# A nanobody against an Hsp70 family protein from Campylobacterales

The target was an Hsp70 family protein from Campylobacterales, possibly a single domain of it.

Target sequence: GLSDSEIEKMVKDAELHKEEDARKKEVIEARNQADSLAHQTQKSLDEHKTNLNENDANEIQNAINALKECVKNDNATKVELEDKTKLLAQAAQKLGEAMANKNNAEQPKKKDDDVIDAEVE

Starting nanobody, numbered sequentially along the chain: QVQLVEYGGGSVQAGGYLRLSCVASGSISELFSVGWYRQAPGKERELVASIFFFGLTLYADSVKGRFTISRDNAKNTVYLQMNSLKPEDTAVYYCAALDFGPGVKRYWGQGTQVTVSS

Structure prediction before any mutation:
């Protein structure tokens, strides 16, 4: 049979592999989230760019490009991917809000009206 | 078209907790984001937390670590768990969704009052 020290080594080795697998899974998940957001935001930008001023479109395009470069970097850390993903998500949120306000600001209403949510204040 | 209804507002003492629910009349799995905004008297409406279609969450700095947003796609519901509440969290809380369909649309709930007393 195996000695106590051999058993301890096997347990430690298994824990080390488990921790490595978990870390790799976290990076893969962060990379998938980043890639999905970059793809969806690029598609939305391409479909709606004529409704945006040039500065907003460029800002969002630059954030998309930065995230795509991070995704291509095999050495990118989970933190790097998540940080750039958050920056792009914030920019995409602002893009969508601006586009949803295409007539008067279709902002949250203080009054109750509503033909649907398209209310002019 | 999506209708949003908020539940769970009310009054609590500082240090307490509340959980808000936002129930949607349609599928939330295809929405770009669903989030919570709040507006205190005399202040502008501000984003509190948002959850995106792929699971990413964002929080305002003032609530980070105390509030948690989550979603249950099967129930078409988004939750905001609010812990360690402070008087400055007092506001009307609104659920909002952003849909990146062919015509980009944003949907708002009617809001629910949260009051935190000293």
């Amino acid at each position: 049979g195996l000695s106590d020290s051999e058993i301890e080594k096997m347990v430690k080795d298994a824990e080390l592999h488990k921790e490595e697998d978990a870390r790799k899974k976290e990076v893969i998940e962060a990379r998938n989230q980043a890639d999905s957001l970059a793809h969806q935001t690029q598609k939305s930008l391409d479909e709606h760019k004529t409704n945006l001023n040039e500065n907003d479109a460029n800002e969002i395009q630059n954030a998309i490009n930065a995230l795509k470069e991070c995704v291509k970097n095999d050495n990118a850390t989970k933190v790097e991917l998540e940080d750039k993903t958050k920056l792009l998500a914030q920019a995409a949120q602002k893009l969508g809000e601006a586009m949803a306000n295409k007539n008067n600001a279709e902002q949250p209403k203080k009054k109750d009206d509503d033909v649907i949510d398209a209310e002019v204040e | 078209q999506v209708q949003l209804v908020e539940y769970g507002g009310g009054s609590v003492q500082a240090g307490g907790y509340l959980r808000l629910s936002c129930v949607a009349s349609g599928s939330i799995s295809e929405l770009f984001s669903v989030g919570w905004y709040r507006q205190a008297p005399g202040k502008e409406r501000e984003l509190v937390a948002s959850i995106f279609f792929f699971g990413l969450t964002l929080y305002a700095d003032s609530v980070k670590g105390r509030f948690t947003i989550s979603r249950d796609n099967a129930k078409n519901t988004v939750y905001l768990q609010m812990n360690s509440l402070k008087p400055e969290d007092t506001a009307v809380y609104y659920c909002a969704a952003l849909d990146f369909g062919p015509g980009v649309k944003r949907y708002w709930g009617q809001g629910t009052q949260v009051t935190v007393s000293s």

Nothing was measured in the lab: every structure was computed, and every effect was judged from the predicted interface.

## CDR2 and CDR3

The first step put leucine in place of Phe52 and asparagine in place of Phe54, both in the binder's CDR2, and predicted affinity was higher. Leu52 rested on the target's Ala89, as the phenylalanine had. Phe54 had lain across the target's Gln33, Leu37 and Thr85, whereas Asn54 hydrogen-bonded to the backbone of Gln33. The nanobody also resettled: its Ser50 bonded to the target's Gln93, its Phe53 reached Leu37, and its framework Tyr37 leaned against Glu97. This step alone could not apportion the credit, and both replacements passed into the parent, the design on which the next step was built.

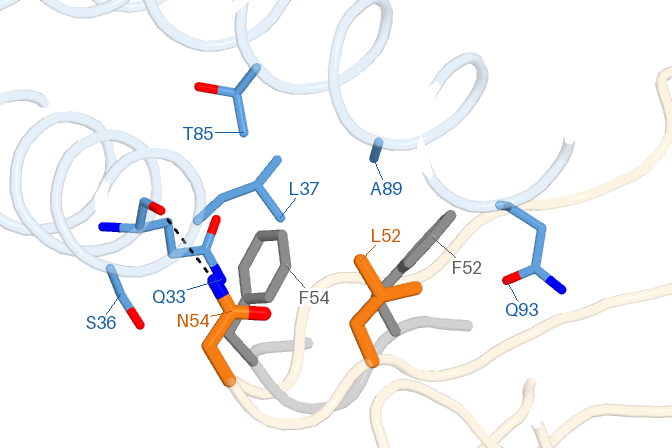
Asparagine in place of Phe54 and leucine in place of Phe52 near the target's Gln33, Leu37 and Ala89, with old side chains gray, new ones orange and target residues blue. In every panel, a dashed line is a polar contact in that particular model; some don't hold up in repeat predictions, and the text doesn't count them.

Next came phenylalanine in place of Leu52 and, in CDR3, tyrosine in place of Phe100 and threonine in place of Val104. The variant ranked about level with the parent. Residue 52 stayed on the target's Ala89. The new hydroxyls both found partners on the target, Tyr100 at the backbone of Ala92 and Gly96, and Thr104 at His48. However, the binder moved and gave up contacts, including its Ser50 bond to the target's Gln93. Gains and losses may have cancelled, and the parent was kept.

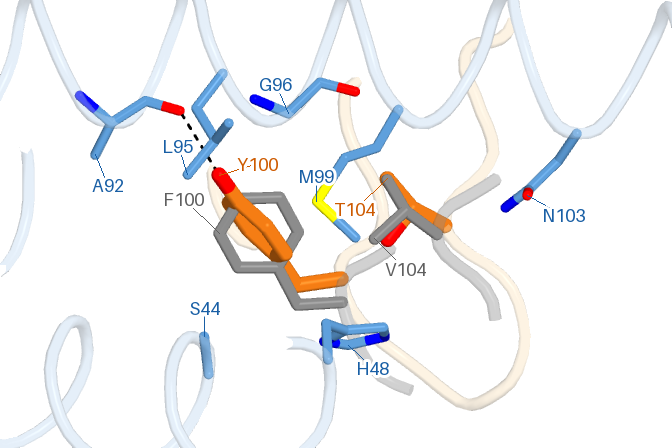
Tyrosine in place of Phe100 and threonine in place of Val104, with the target's His48, Ala92, Gly96 and Met99.

With leucine in place of Arg106, in CDR3, the design outperformed the parent in silico. The arginine had lain along the target's Glu97 and hydrogen-bonded to its Asn101, while the leucine only grazed Glu97 and Ala100. The contacts do not explain the gain, although the binder did reposition, perhaps more favorably without a long, charged side chain to accommodate. Leu106 was carried forward.

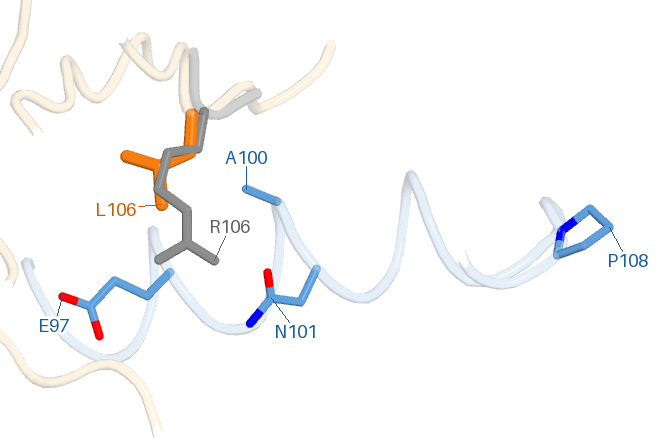
Leucine in place of Arg106, beside the target's Glu97, Ala100 and Asn101.

## CDR1 and the surface around the target's Leu37

The following step combined leucine in place of Phe32 and alanine in place of Ser33, both in CDR1, with phenylalanine in place of Leu52. Predicted affinity was far lower. Phe32 had nestled against the target's Leu37, Gln40 and Ala92, but leucine made only glancing contact in that area. Alanine, lacking a hydroxyl, lost the serine's hydrogen bond to the target's Gln93, while residue 52 stayed on Ala89. As the binder moved, its CDR3 also loosened from the target's Gly96 and Ala100. None of the replacements was kept.

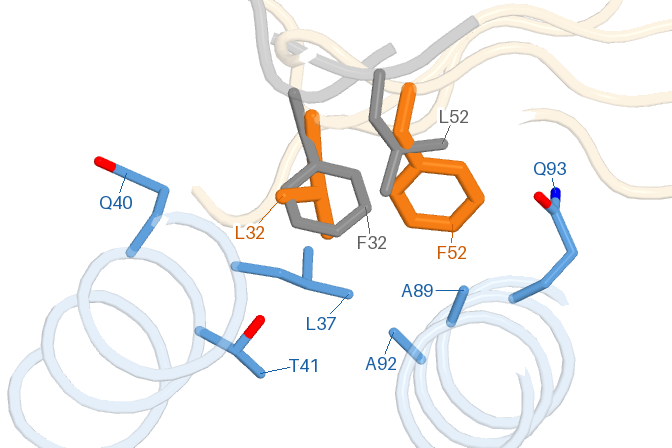
Leucine in place of Phe32 and phenylalanine in place of Leu52, with the target's Leu37, Gln40, Ala89 and Ala92.

Leucine in place of Phe32, taken alone, also ranked far lower than the parent. The smaller side chain merely brushed the target's Leu37 and Ala92, and the altered docking cost the binder's Gly101 its backbone hydrogen bond to the target's His48. This replacement was therefore enough to produce a large loss. Hydrophobicity alone evidently did not suffice, and the broad, flat ring probably helped seat the whole nanobody.

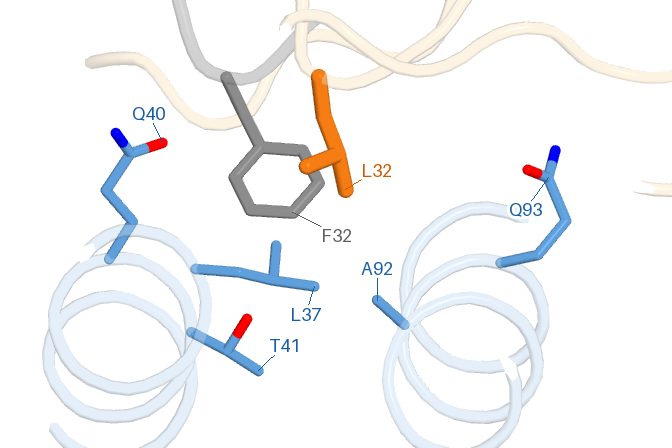
Leucine in place of Phe32, facing the target's Leu37, Gln40 and Ala92.

Glutamine in place of Phe32 was expected to reduce affinity, though less severely. It made light contact with the target's Leu37 and Gln40, no longer reached Ala92, and again displaced the binder. Like leucine, it presumably could not cover the surface that the ring had covered; why the polar residue cost less was unclear. Phe32 stayed.

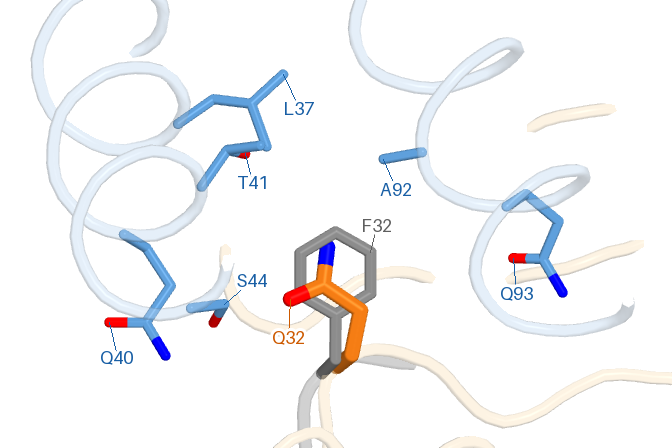
Glutamine in place of Phe32, near the target's Leu37, Gln40 and Ala92.

## CDR2 beside the target's Gln33 and Thr85

Proline in place of Leu56, in CDR2, left predicted affinity essentially unchanged. The leucine had sat against the target's Thr85; proline kept that contact and added Gln33, while the binder's Leu52 reached the target's Leu37. The loop apparently tolerated a rigid ring here, but the extra contacts brought no clear advantage, and the parent retained leucine.

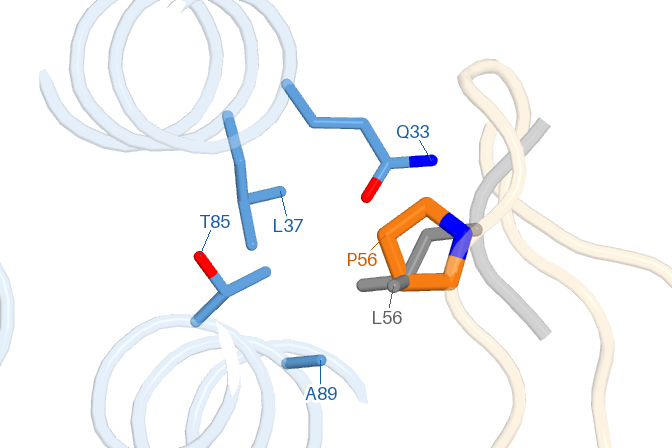
Proline in place of Leu56, next to the target's Gln33 and Thr85.

A further CDR2 step introduced tyrosine in place of Phe53, aspartate in place of Leu56 and isoleucine in place of Leu58. It underperformed the parent by a wide margin in silico. In the parent, Phe53 had covered the target's Ser36, Leu37 and Gln40, Leu56 had met Thr85, and Leu58 had spanned Ala89, Gln90 and Gln93. The variant could not be placed reliably on the target, so there were no new contacts to compare. An added hydroxyl, a charge at a packing site or altered branching could each have interfered, and all were discarded.

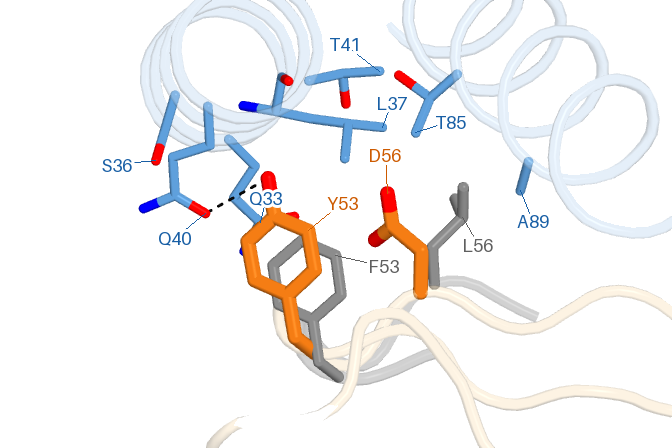
Tyrosine in place of Phe53 and aspartate in place of Leu56, with the target's Ser36, Leu37, Gln40 and Thr85.

With phenylalanine in place of Asn54, the starting residue, predicted affinity was lower. The ring again lay across the target's Gln33, Leu37 and Thr85, at the expense of the hydrogen bond to the Gln33 backbone. This isolated one replacement from the first step and showed that asparagine was preferred, at least in this parent. A small amide able to bond to the helix probably suited the spot better than nonpolar bulk, and Asn54 remained.

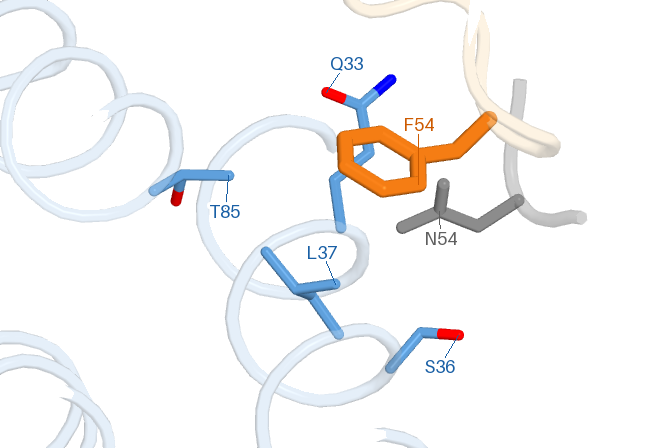
Phenylalanine in place of Asn54, against the target's Gln33, Leu37 and Thr85.

Phenylalanine in place of Leu31, in CDR1, was then combined with phenylalanine in place of Leu52 and proline in place of Leu56. Together they were expected to enhance affinity. Neither residue at position 31 held a lasting contact with the target. Phe52 kept to the target's Ala89, Pro56 met Gln33 as well as Thr85, and the binder's Leu58 traded the target's Gln93 for Lys86. Proline alone had been neutral, so the gain probably involved one of the phenylalanines or the combination, perhaps through loop shape. The contacts did not settle the matter, and all three entered the parent.

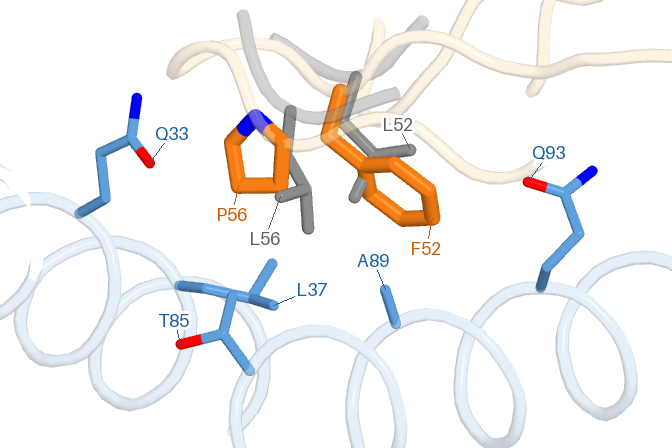
Proline in place of Leu56 and phenylalanine in place of Leu52, with the target's Gln33, Thr85 and Ala89.

## The CDR3 tip at the target's His48, and its neighbors across the interface

Arginine in place of Gly101 together with arginine in place of Pro102, both in CDR3, ranked far lower. The backbone of Gly101 had hydrogen-bonded to the target's His48, and Pro102 had skimmed Glu47 and His48. Neither arginine engaged the target consistently, despite the nearby glutamate. The disturbance spread along the loop, with the binder's Phe100 leaving the target's His48 and Leu95, and its Val104 leaving Ala100. The parent was unchanged.

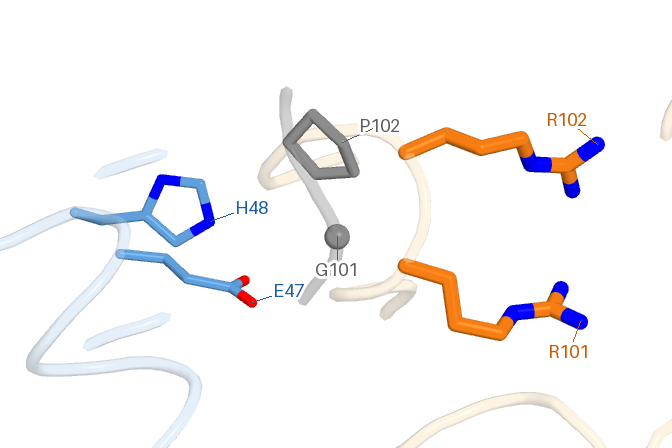
Arginines in place of Gly101 and Pro102, near the target's Glu47 and His48.

On its own, arginine in place of Pro102 made no appreciable difference to predicted affinity. It touched the target's His48 only lightly, much as proline had, although the binder's Phe100 lost contact with the target's Leu95. Position 102 seemed peripheral enough to accept a large, charged residue, which cast suspicion on position 101 in the previous step. Proline was retained.

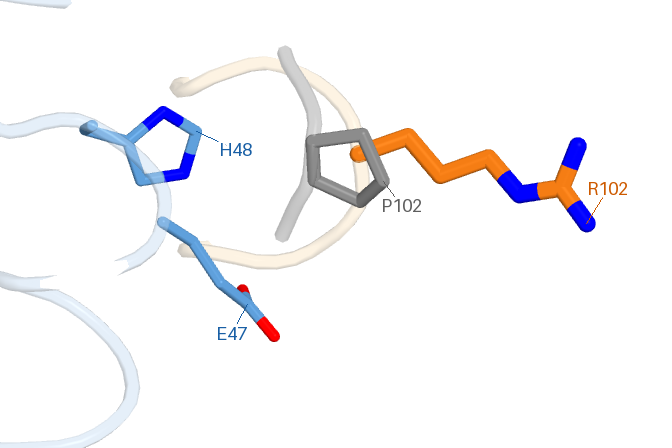
Arginine in place of Pro102, beside the target's Glu47 and His48.

Pairing leucine in place of Phe32 with arginine in place of Gly101 was expected to reduce affinity sharply. Phe32 had by now been resting on the target's Leu37, Gln40, Thr41 and Ala92, of which leucine held only Leu37. Arg101 lost the backbone bond to the target's His48 and just reached Gln40. The binder slid, drawing its Phe53 and Pro56 off the target helix that carries Gln33 and Leu37. The earlier large loss from Leu32 alone left the arginine's share uncertain, and neither was kept.

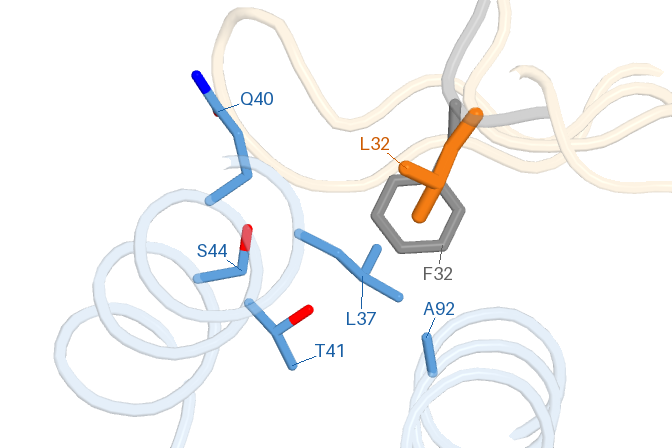
Leucine in place of Phe32, with the target's Leu37, Gln40, Thr41 and Ala92.

Arginine in place of Gly101, with no other replacement, underperformed the parent in silico. The backbone bond to the target's His48 disappeared, the arginine found no stable partner, and the binder's Phe100 came away from the target's His48 and Leu95. Glycine can adopt backbone angles that other residues disfavor, and the loop may have needed that freedom to lie against the helix, so Gly101 stayed. The loss was smaller than with both arginines, suggesting that Pro102 mattered more once the glycine was gone.

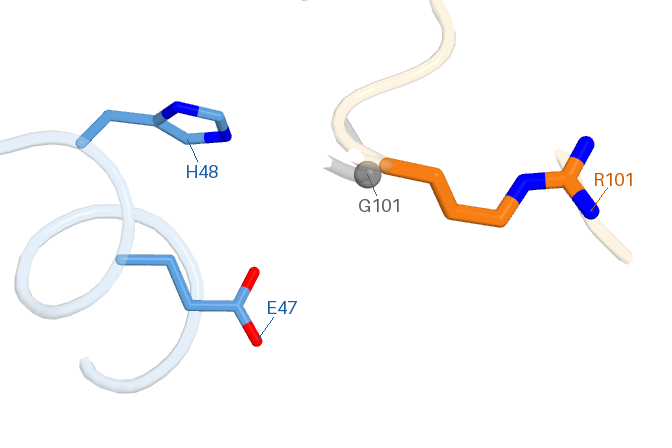
Arginine in place of Gly101, near the target's Glu47 and His48.

## The target's Gln93 and the surrounding loops

Tryptophan in place of Ser50, in CDR2, came with methionine in place of Pro102, and predicted affinity was much lower. Ser50 had hydrogen-bonded to the target's Gln93, while Pro102 had only skirted Glu47 and His48. No dependable binding arrangement emerged for the variant. Since position 102 had tolerated arginine, the likelier cause was a bulky indole crowding the serine's site, though tryptophan was never tried alone. Both replacements were dropped.

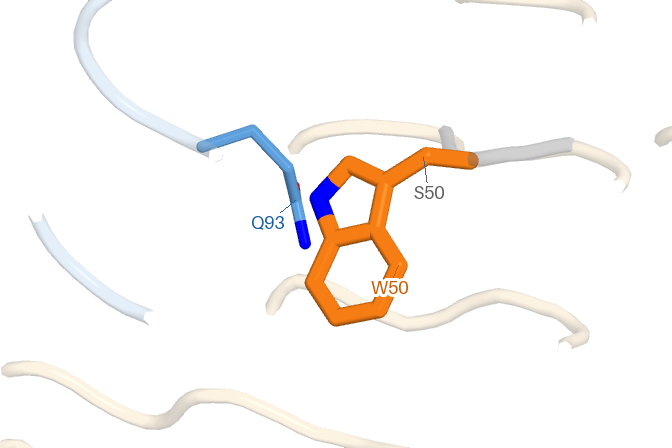
Tryptophan in place of Ser50 beside the target's Gln93, with the variant superimposed on the parent's pose.

Another step brought together leucine in place of Phe32, alanine in place of Ser33 and arginine in place of Gly101. This design ranked far lower than the parent. Leu32 retained only the target's Leu37, Ala33 could not hydrogen-bond to Gln93, and Arg101 lost the bond to His48. The binder reoriented, bringing its Leu47 and Leu98 onto the target's Gln93, but these nonpolar contacts evidently did not compensate. The other two replacements had already caused a large loss without alanine, so the value of Ser33 remained unresolved. The parent stood.

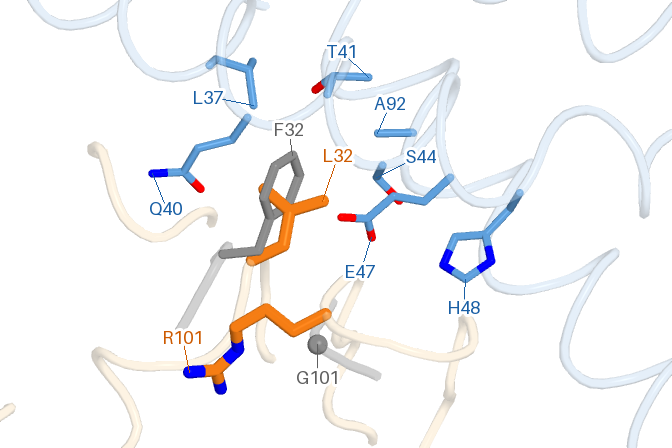
Leucine in place of Phe32 and arginine in place of Gly101, with the target's Leu37, Gln40, His48 and Ala92.

## The resulting interface

The best design overall was the parent established in the tenth step: QVQLVEYGGGSVQAGGYLRLSCVASGSISEFFSVGWYRQAPGKERELVASIFFNGPTLYADSVKGRFTISRDNAKNTVYLQMNSLKPEDTAVYYCAALDFGPGVKLYWGQGTQVTVSS

It ranked far higher than the starting nanobody, and its interface was predicted with confidence. It carried phenylalanine in place of Leu31, asparagine in place of Phe54, proline in place of Leu56 and leucine in place of Arg106; position 52 had returned to phenylalanine.

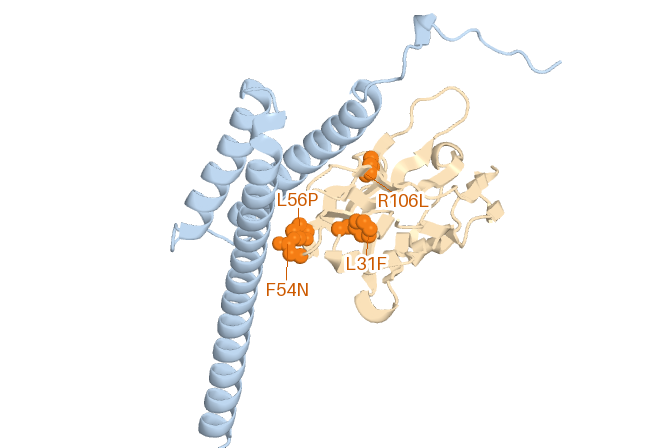
The final complex, with the target pale blue, the binder pale orange and side chains that differ from the start as orange spheres.

The predictions favored a binder that laid nonpolar side chains across the target's helices and secured them with well-placed hydrogen bonds. The clearest preferences were an aromatic ring at binder position 32, over the target's Leu37, Gln40, Thr41 and Ala92; asparagine at 54, bonding to the target's Gln33 backbone and Ser36; and glycine at 101, bonding through its backbone to the target's His48. Leucine was preferred to arginine at 106, despite the target's nearby Glu97.

Other binder residues carried the modelled interface without being tested singly. Phe52, Phe53 and Leu58 covered the target's surface around Leu37 and Ala89, while Leu98, Phe100 and Val104 gathered around its Gly96. The hydroxyls of the binder's Ser33, Tyr37 and Ser50 converged on the target's Gln93. Binder position 56 accepted leucine or proline, and 102 proline or arginine.

The predictions argued against leucine or glutamine at binder position 32, phenylalanine at 54 and arginine at 101. Less certainly, they disfavored bulk at 50 and the combination of Tyr53, Asp56 and Ile58. Added contacts were not enough in themselves, and the favored designs kept CDR1, CDR2 and the CDR3 tip seated on the target together.